# Shaping a minibinder against a fimbrial-type adhesion domain

The target is a fimbrial-type adhesion domain-containing protein, and the sequence here may be just one domain of it. The site consists mostly of loops, with some adjoining strand, and mixes hydrophobic side chains with charged ones.

Target sequence: MKTLSLLLALTSLSAGATDVTLNIEGNIYDTTCQVDSASQNMVVDLGQAVASDFKDIGDTGPWKNFDLKLTNCPPTLTAATISVDGPRDTDHPFKFANSGTAKGVALELADRLDYIVLAPEARFSVVIDAGTHTADFPMAARYYATALPVTAGTFNSVVQATFTYQ

Starting minibinder, 78 residues: MEEKLKEAKKEMMEYLEKLKEENGGELPEVYKVYNADLDDPEMLVDFMELMYHFTDDEELKEKLKEVLKEYREWKKKQ

The predicted pose of the binder on its target:
């Protein structure tokens, strides 16, 4: 009986200690948008083109439209700027180089806002939608003949996009 | 079209000289283009497109946009 009473007294003293609850608050703030999952490693397929159809320097394939999208933009941001970069074509240094086997062709990029071609290091801005917290960069890509003759082969051009915010 | 490109080229070259004066006699790196022949219309247009994206001169930017739009429309007819 005394040992059971001592155990109850010991547990009662331990369980009856006064506890303090701390309420710790704060905010974690993002300063960037998230790149939409479809935009993170986008592949734009320019399709097939016939080498003999490129008869003059400056001849092009058809435009292929695509969009790069940002989501979950912090509500304090009002605009986003894309900068595009990649290896330059040796004959037309304002076009993006082909790392594939086809010769005499390069990648031409343009915005679809003013329909002006984007060289390596070019940039343009869009408004971030205040209601959806998203941004959309409307763009297009095509083959561009930089030297003659254009020869058949593969086409691959890797363009890196960097986003900054205002 | 050739007349408009010639006029735009003149304004571009004046702007580049102003930049050189402001930058210790050197062009900004983005405007340094090796083996560019600005007497070739395709190379001139490429340089105008580059300048459109990098210039802080809003008046020049609007003029370049207008000339580039007209060039693209003219090119479709050829």
């Amino acid at each position: 009986m005394k040992t059971l009473s001592l155990l109850l007294a010991l547990t009662s003293l331990s369980a009856g200690a006064t506890d303090v609850t701390l309420n710790i608050e704060g905010n974690i703030y993002d300063t960037t948008c998230q790149v939409d999952s479809a935009s993170q490693n986008m592949v734009v397929d320019l399709g097939q083109a016939v080498a003999s159809d490129f008869k003059d320097i400056g001849d092009t394939g058809p435009w292929k439209n695509f969009d790069l999208k940002l989501t979950n933009c912090p509500p304090t941001l009002t605009a986003a700027t894309i900068s595009v970069d990649g290896p330059r074509d040796t004959d037309h240094p304002f076009k993006f180089a082909n790392s594939g086997t086809a010769k005499g062709v390069a990648l031409e990029l343009a915005d679809r806002l003013d329909y002006i071609v984007l060289a390596p290091e070019a940039r343009f801005s869009v408004v971030i939608d205040a209601g959806t917290h998203t941004a959309d960069f409307p763009m297009a890509a095509r083959y561009y003949a930089t030297a003659l003759p254009v020869t058949a082969g593969t086409f691959n051009s890797v363009v890196q996009a960097t986003f900054t915010y205002q | 079209m050739e007349e408009k490109l010639k006029e735009a080229k003149k304004e571009m070259m004046e702007y580049l000289e102003k930049l050189k004066e402001e930058n210790g006699g050197e062009l900004p790196e983005v405007y340094k283009v090796y083996n560019a022949d600005l007497d070739d219309p395709e190379m001139l247009v490429d340089f105008m497109e580059l300048m459109y994206h990098f210039t802080d001169d809003e008046e020049l930017k609007e003029k370049l946009k207008e000339v580039l739009k007209e060039y693209r429309e003219w090119k479709k007819k050829q």

All structures and binding outcomes here are computed, not measured. Each trial makes one swap in the binder and is compared with the reference, meaning the best design so far. The first reference is the starting design, which the model cannot place on the target with any confidence.

## The binder's loop and second helix

Trial 1 makes the swap V33->G in a binder loop, and predicted binding is essentially unchanged. Glycine removes a branched side chain and frees the backbone, but neither version docks reliably, so there are no contacts to compare. V33 stays.

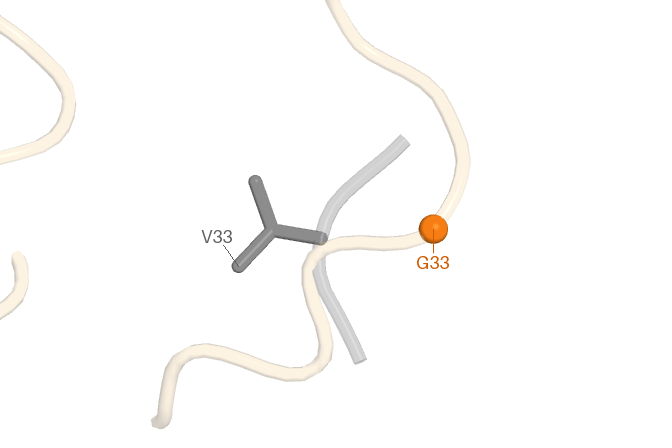
V33->G, with the old binder laid onto the new pose, the old side chain gray and the new residue orange; target residues, blue in close-ups, are too distant to be drawn here. Only one of the repeated predictions is pictured each time, with dashes for its possible hydrogen bonds; only those that persist from model to model count as bonds in the text.

Trial 2, L50->I in helix 2, is predicted to diminish binding. The binding pose remains uncertain. Isoleucine branches closer to the backbone and generally suits helices less well than leucine, which may account for the loss. L50 is kept.

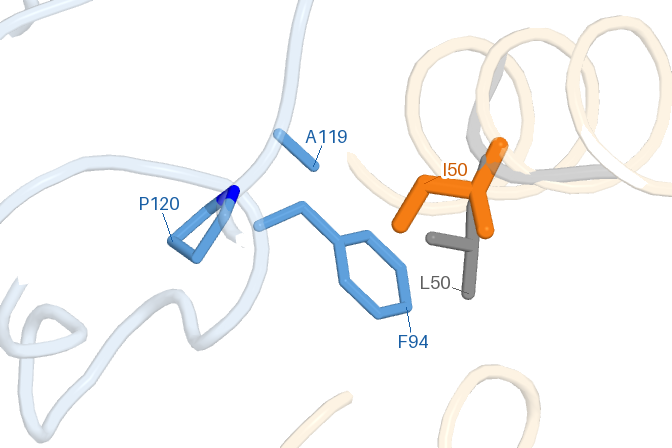
L50->I, shown with target F94, A119 and P120.

With Y52->R on the same helix, trial 3 is expected to be a weaker binder. An aromatic ring gives way to a flexible, positively charged side chain, but without a trustworthy pose for either design, no particular contact can be blamed. The starting design remains the reference.

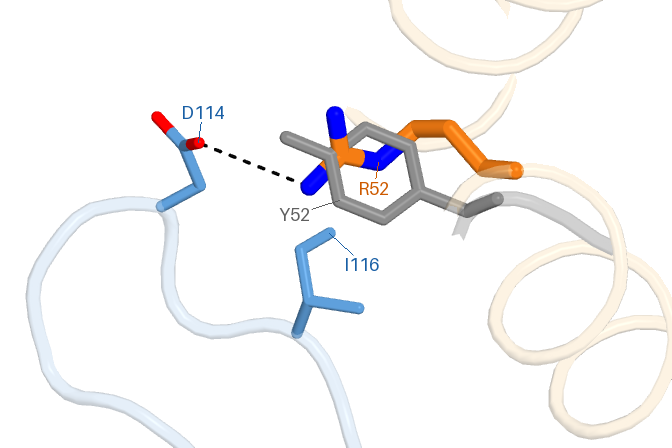
Y52->R, shown with target D114 and I116.

Trial 4 tries D46->S, also in helix 2, and predicted binding is greatly improved. The binder now settles into a defined pose, with S46 resting against target F94. A plausible reading is that aspartate's charge is costly to bury beside an aromatic ring, whereas a small, neutral serine lets the helix approach. This design becomes the reference.

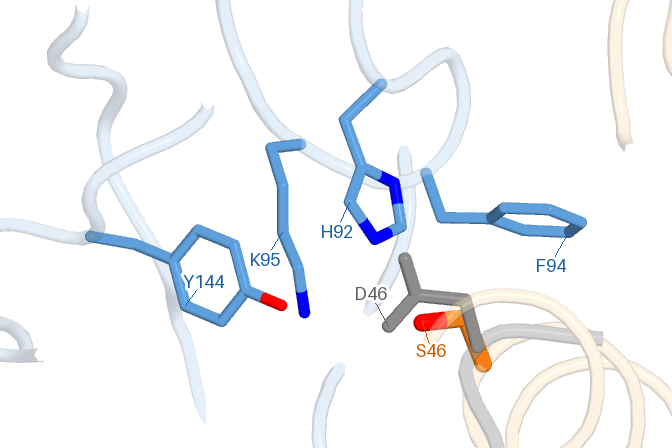
D46->S among target H92, F94, K95 and Y144.

## Along the target's D114 to V117 loop

In trial 5, E49->Q in helix 2 makes the design less likely to bind, by the model. Glutamate lies against target I116 and V117, and the similarly shaped glutamine does too, so the contacts do not explain the drop. The lost negative charge may matter. E49 is retained.

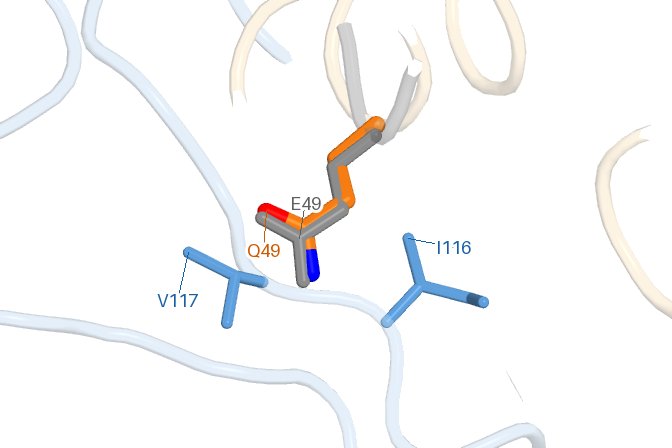
E49->Q beside target I116 and V117.

Trial 6 moves to helix 3 with K65->T, and predicted binding is reduced. The lysine leans on target D114 and forms a salt bridge with it, while threonine keeps no lasting contact with the target. The likely cost is the loss of both the reach and the positive charge that suit this aspartate. The reference keeps K65.

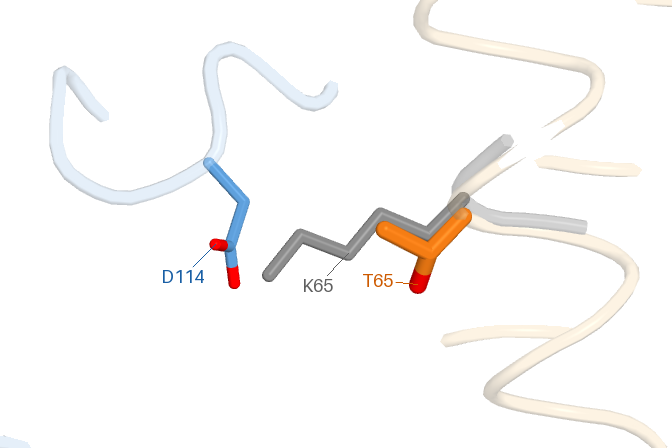
K65->T, shown with target D114.

Trial 7, Y52->L in helix 2, is predicted to diminish binding. In the reference, the tyrosine sits against target D114 and I116 and hydrogen-bonds to D114. Leucine holds only the I116 contact. Helix 3 also gives up ground, as binder L68 no longer touches target I116 and binder R72 stops packing against target Y115. Hydrophobic bulk alone seems insufficient here, and the swap is dropped.

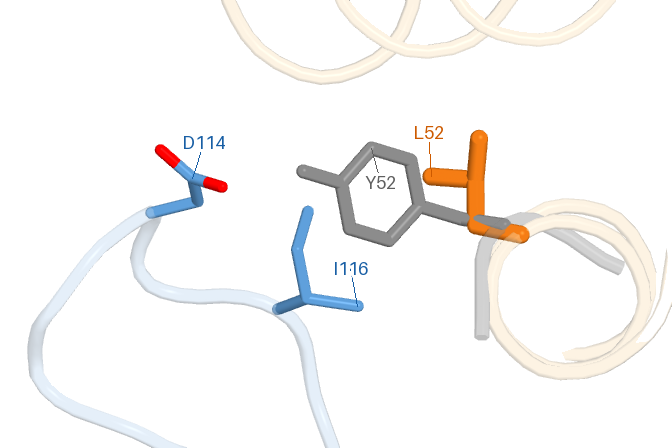
Y52->L next to target D114 and I116.

At the same position, trial 8 makes Y52->Q, which is expected to give a much weaker binder. The tyrosine's contacts with target D114 and I116 give way to a complex the model can no longer place reliably. Glutamine can form hydrogen bonds but has no broad, flat ring. Since arginine, leucine and glutamine all fall short, the position probably benefits from having both the ring and the hydroxyl. Y52 stays.

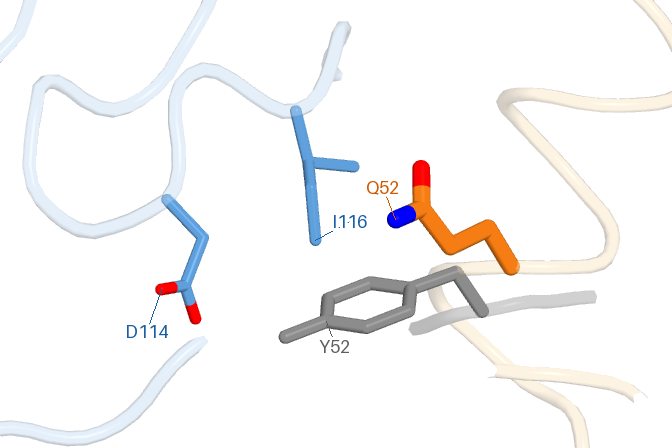
Y52->Q, shown with target D114 and I116.

## Around the target's E121 to F124 strand

Trial 9 introduces F54->N in helix 2 and is predicted to boost binding by a wide margin. Phenylalanine simply lies across target E121, A122 and R123. Asparagine instead hydrogen-bonds to the backbone of E121 and to R123, and a backbone hydrogen bond also links it to R123. Elsewhere, binder V30 now meets target E121, and binder L50 tucks against target A119 and A122.

This stretch of strand offers charged side chains and backbone polar groups, so a compact amide probably matches it better than a large nonpolar ring, and may let neighbouring residues sit closer. The new reference carries both S46 and N54.

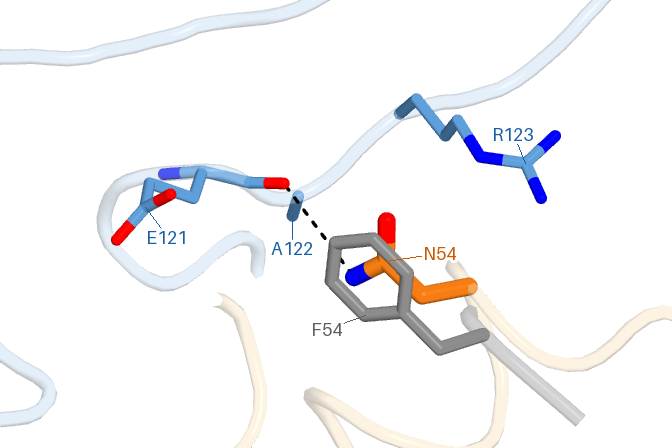
F54->N alongside target E121, A122 and R123.

Next door, trial 10 makes H53->Y, and predicted binding is sharply reduced. The histidine nestles among target D111, I116, L118 and A122, hydrogen-bonding to D111 and to the backbone of I116 and V117. Tyrosine keeps the D111 bond and the packing with I116 and L118, but it reaches to R123 and F124 and loses those backbone bonds.

Its neighbours change too. Binder E49 and R72 gain hydrogen bonds to the backbone of target V117 and D114 respectively, while binder L50 loses its packing with target A119, and binder Y52 its packing with target D114. The gains apparently cannot replace a small ring whose nitrogens serve both an acid and the loop backbone. H53 is kept.

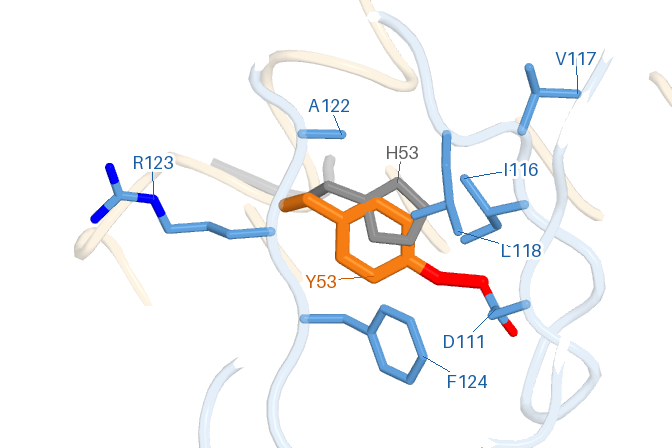
H53->Y among target D111, I116, V117, L118, A122, R123 and F124.

Trial 11, E29->R in a binder loop, leaves predicted binding about where it was. The glutamate only grazes target E121, and arginine finds no consistent partner. Reversing a charge near an acidic residue can look attractive, but no salt bridge appears, perhaps because the position is too peripheral. The reference is unchanged.

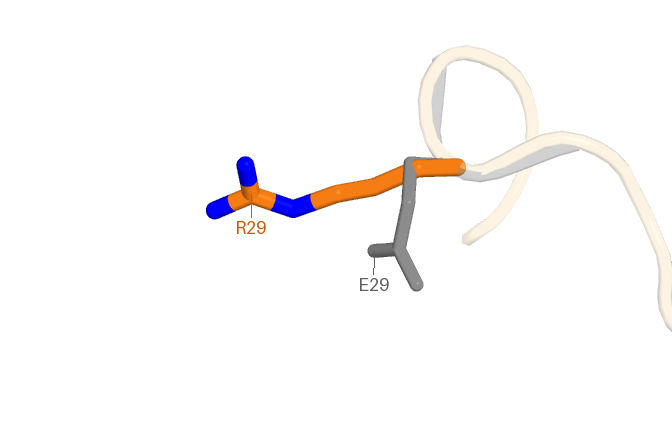
E29->R, with no target residue near enough to be drawn.

## Helix 2 facing target I116, V117 and the F94 loop

Trial 12 makes E49->F, and the design is less likely to bind, by the model. Phenylalanine covers target I116 and V117, as glutamate does. Binder E42 gains a hydrogen bond to target H92, and binder H53 one to the backbone of target R123. Meanwhile, packing is lost between binder L50 and target A119, and between binder Y52 and target D114.

Both replacements for E49 keep its partners and remove its charge, which suggests that the carboxylate helps, although no salt bridge shows how. Hydrophobic neighbours do not automatically call for a hydrophobic side chain. E49 stays.

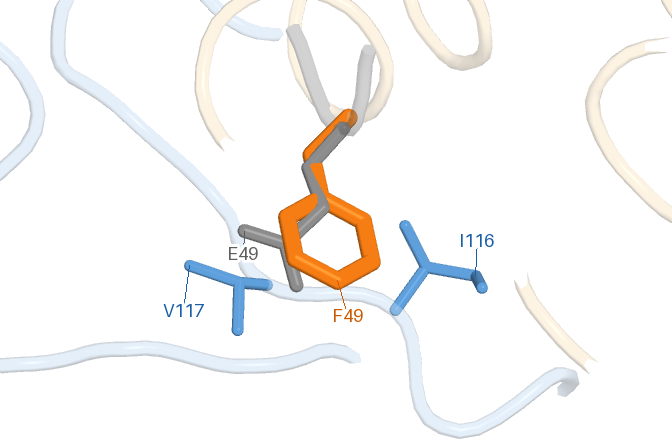
E49->F beside target I116 and V117.

With F47->S in trial 13, predicted binding is roughly unchanged. Serine still touches target F94 despite being much smaller. The binder's loop adjusts: V33 picks up target R88 and Y34 picks up target F94, while A36 loses its contact with F94. These trades may offset the missing ring. The swap is not carried forward.

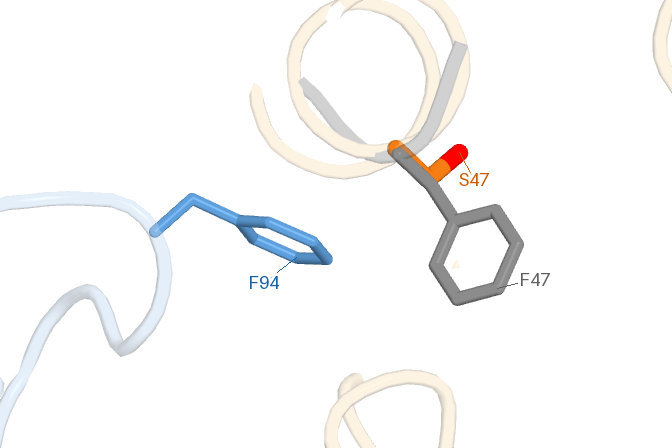
F47->S, shown with target F94.

Trial 14, M43->I, is expected to bind about as well as the reference. Methionine spans target H92, P93 and F94, whereas the shorter isoleucine meets only H92 and F94. The P93 contact therefore looks dispensable when another hydrophobic side chain covers the rest. M43 remains.

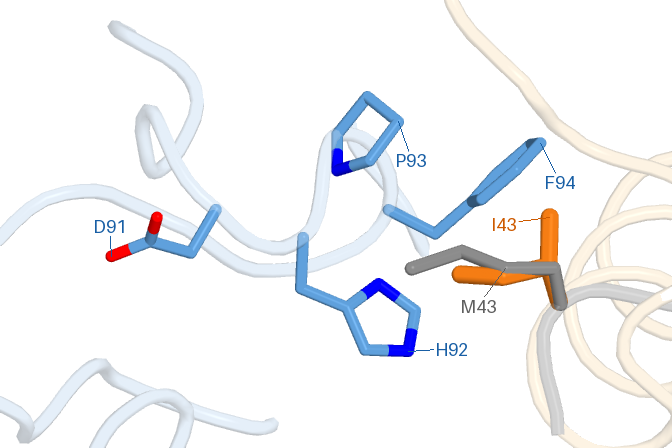
M43->I near target D91, H92, P93 and F94.

In trial 15, E42->T makes no clear difference to predicted binding. Glutamate hydrogen-bonds to target Y144, while threonine merely brushes H92 and Y144. That bond may be worth little because water can satisfy the same groups. The reference keeps E42.

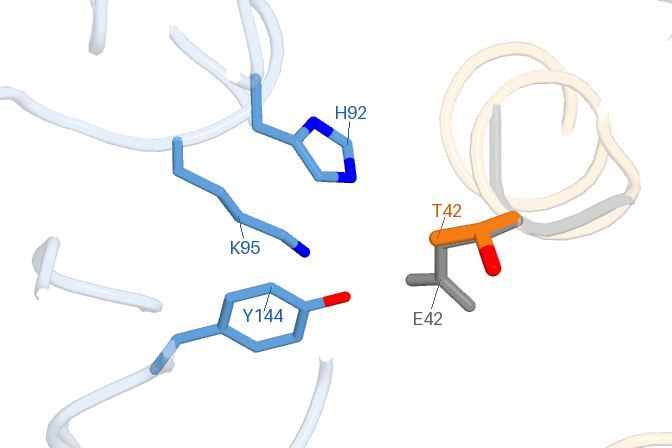
E42->T, shown with target H92, K95 and Y144.

## The whole interface

The best design overall is the one from trial 9, D46->S + F54->N. It has a confidently modelled interface and is expected to be a far stronger binder than the starting design.

Final sequence: MEEKLKEAKKEMMEYLEKLKEENGGELPEVYKVYNADLDDPEMLVSFMELMYHNTDDEELKEKLKEVLKEYREWKKKQ

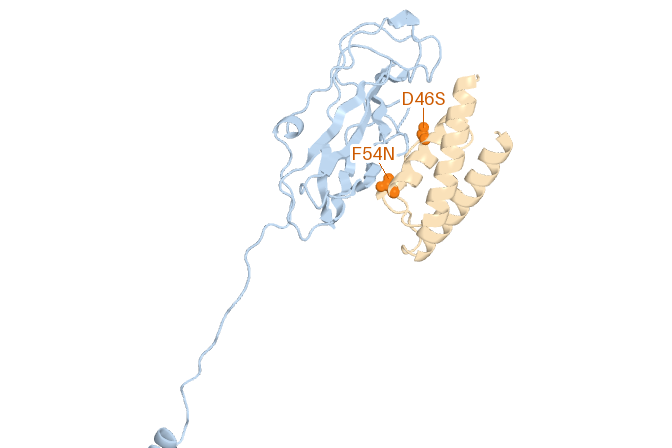
The final complex, with the target pale blue, the binder pale orange and the side chains from D46->S + F54->N as orange spheres.

The predictions favor a binder whose second helix carries most of the interface, with polar groups closely matched to the target. They favor histidine at binder position 53, linking target D111 to the loop backbone, and tyrosine at 52, against target D114 and I116. At 54 they favor a small amide that hydrogen-bonds to the target strand, and at 46 a small, neutral side chain beside target F94. In the final model, that serine also hydrogen-bonds to target H92.

Around these positions, the predictions favor a long, positive side chain at 65 to pair with target D114, and glutamate at 49. They also favor leucine at 50, which ends up against target F94, A119 and A122, although its only alternative is tested before a reliable pose emerges.

The choices to avoid, by the model, are aspartate at 46, phenylalanine at 54, a larger ring at 53, loss of the tyrosine at 52, and loss of the charge at 49 or 65. Binder positions 29, 42, 43 and 47 each tolerate the one swap tried without a predicted gain. So does position 33, though only in a design whose pose is uncertain.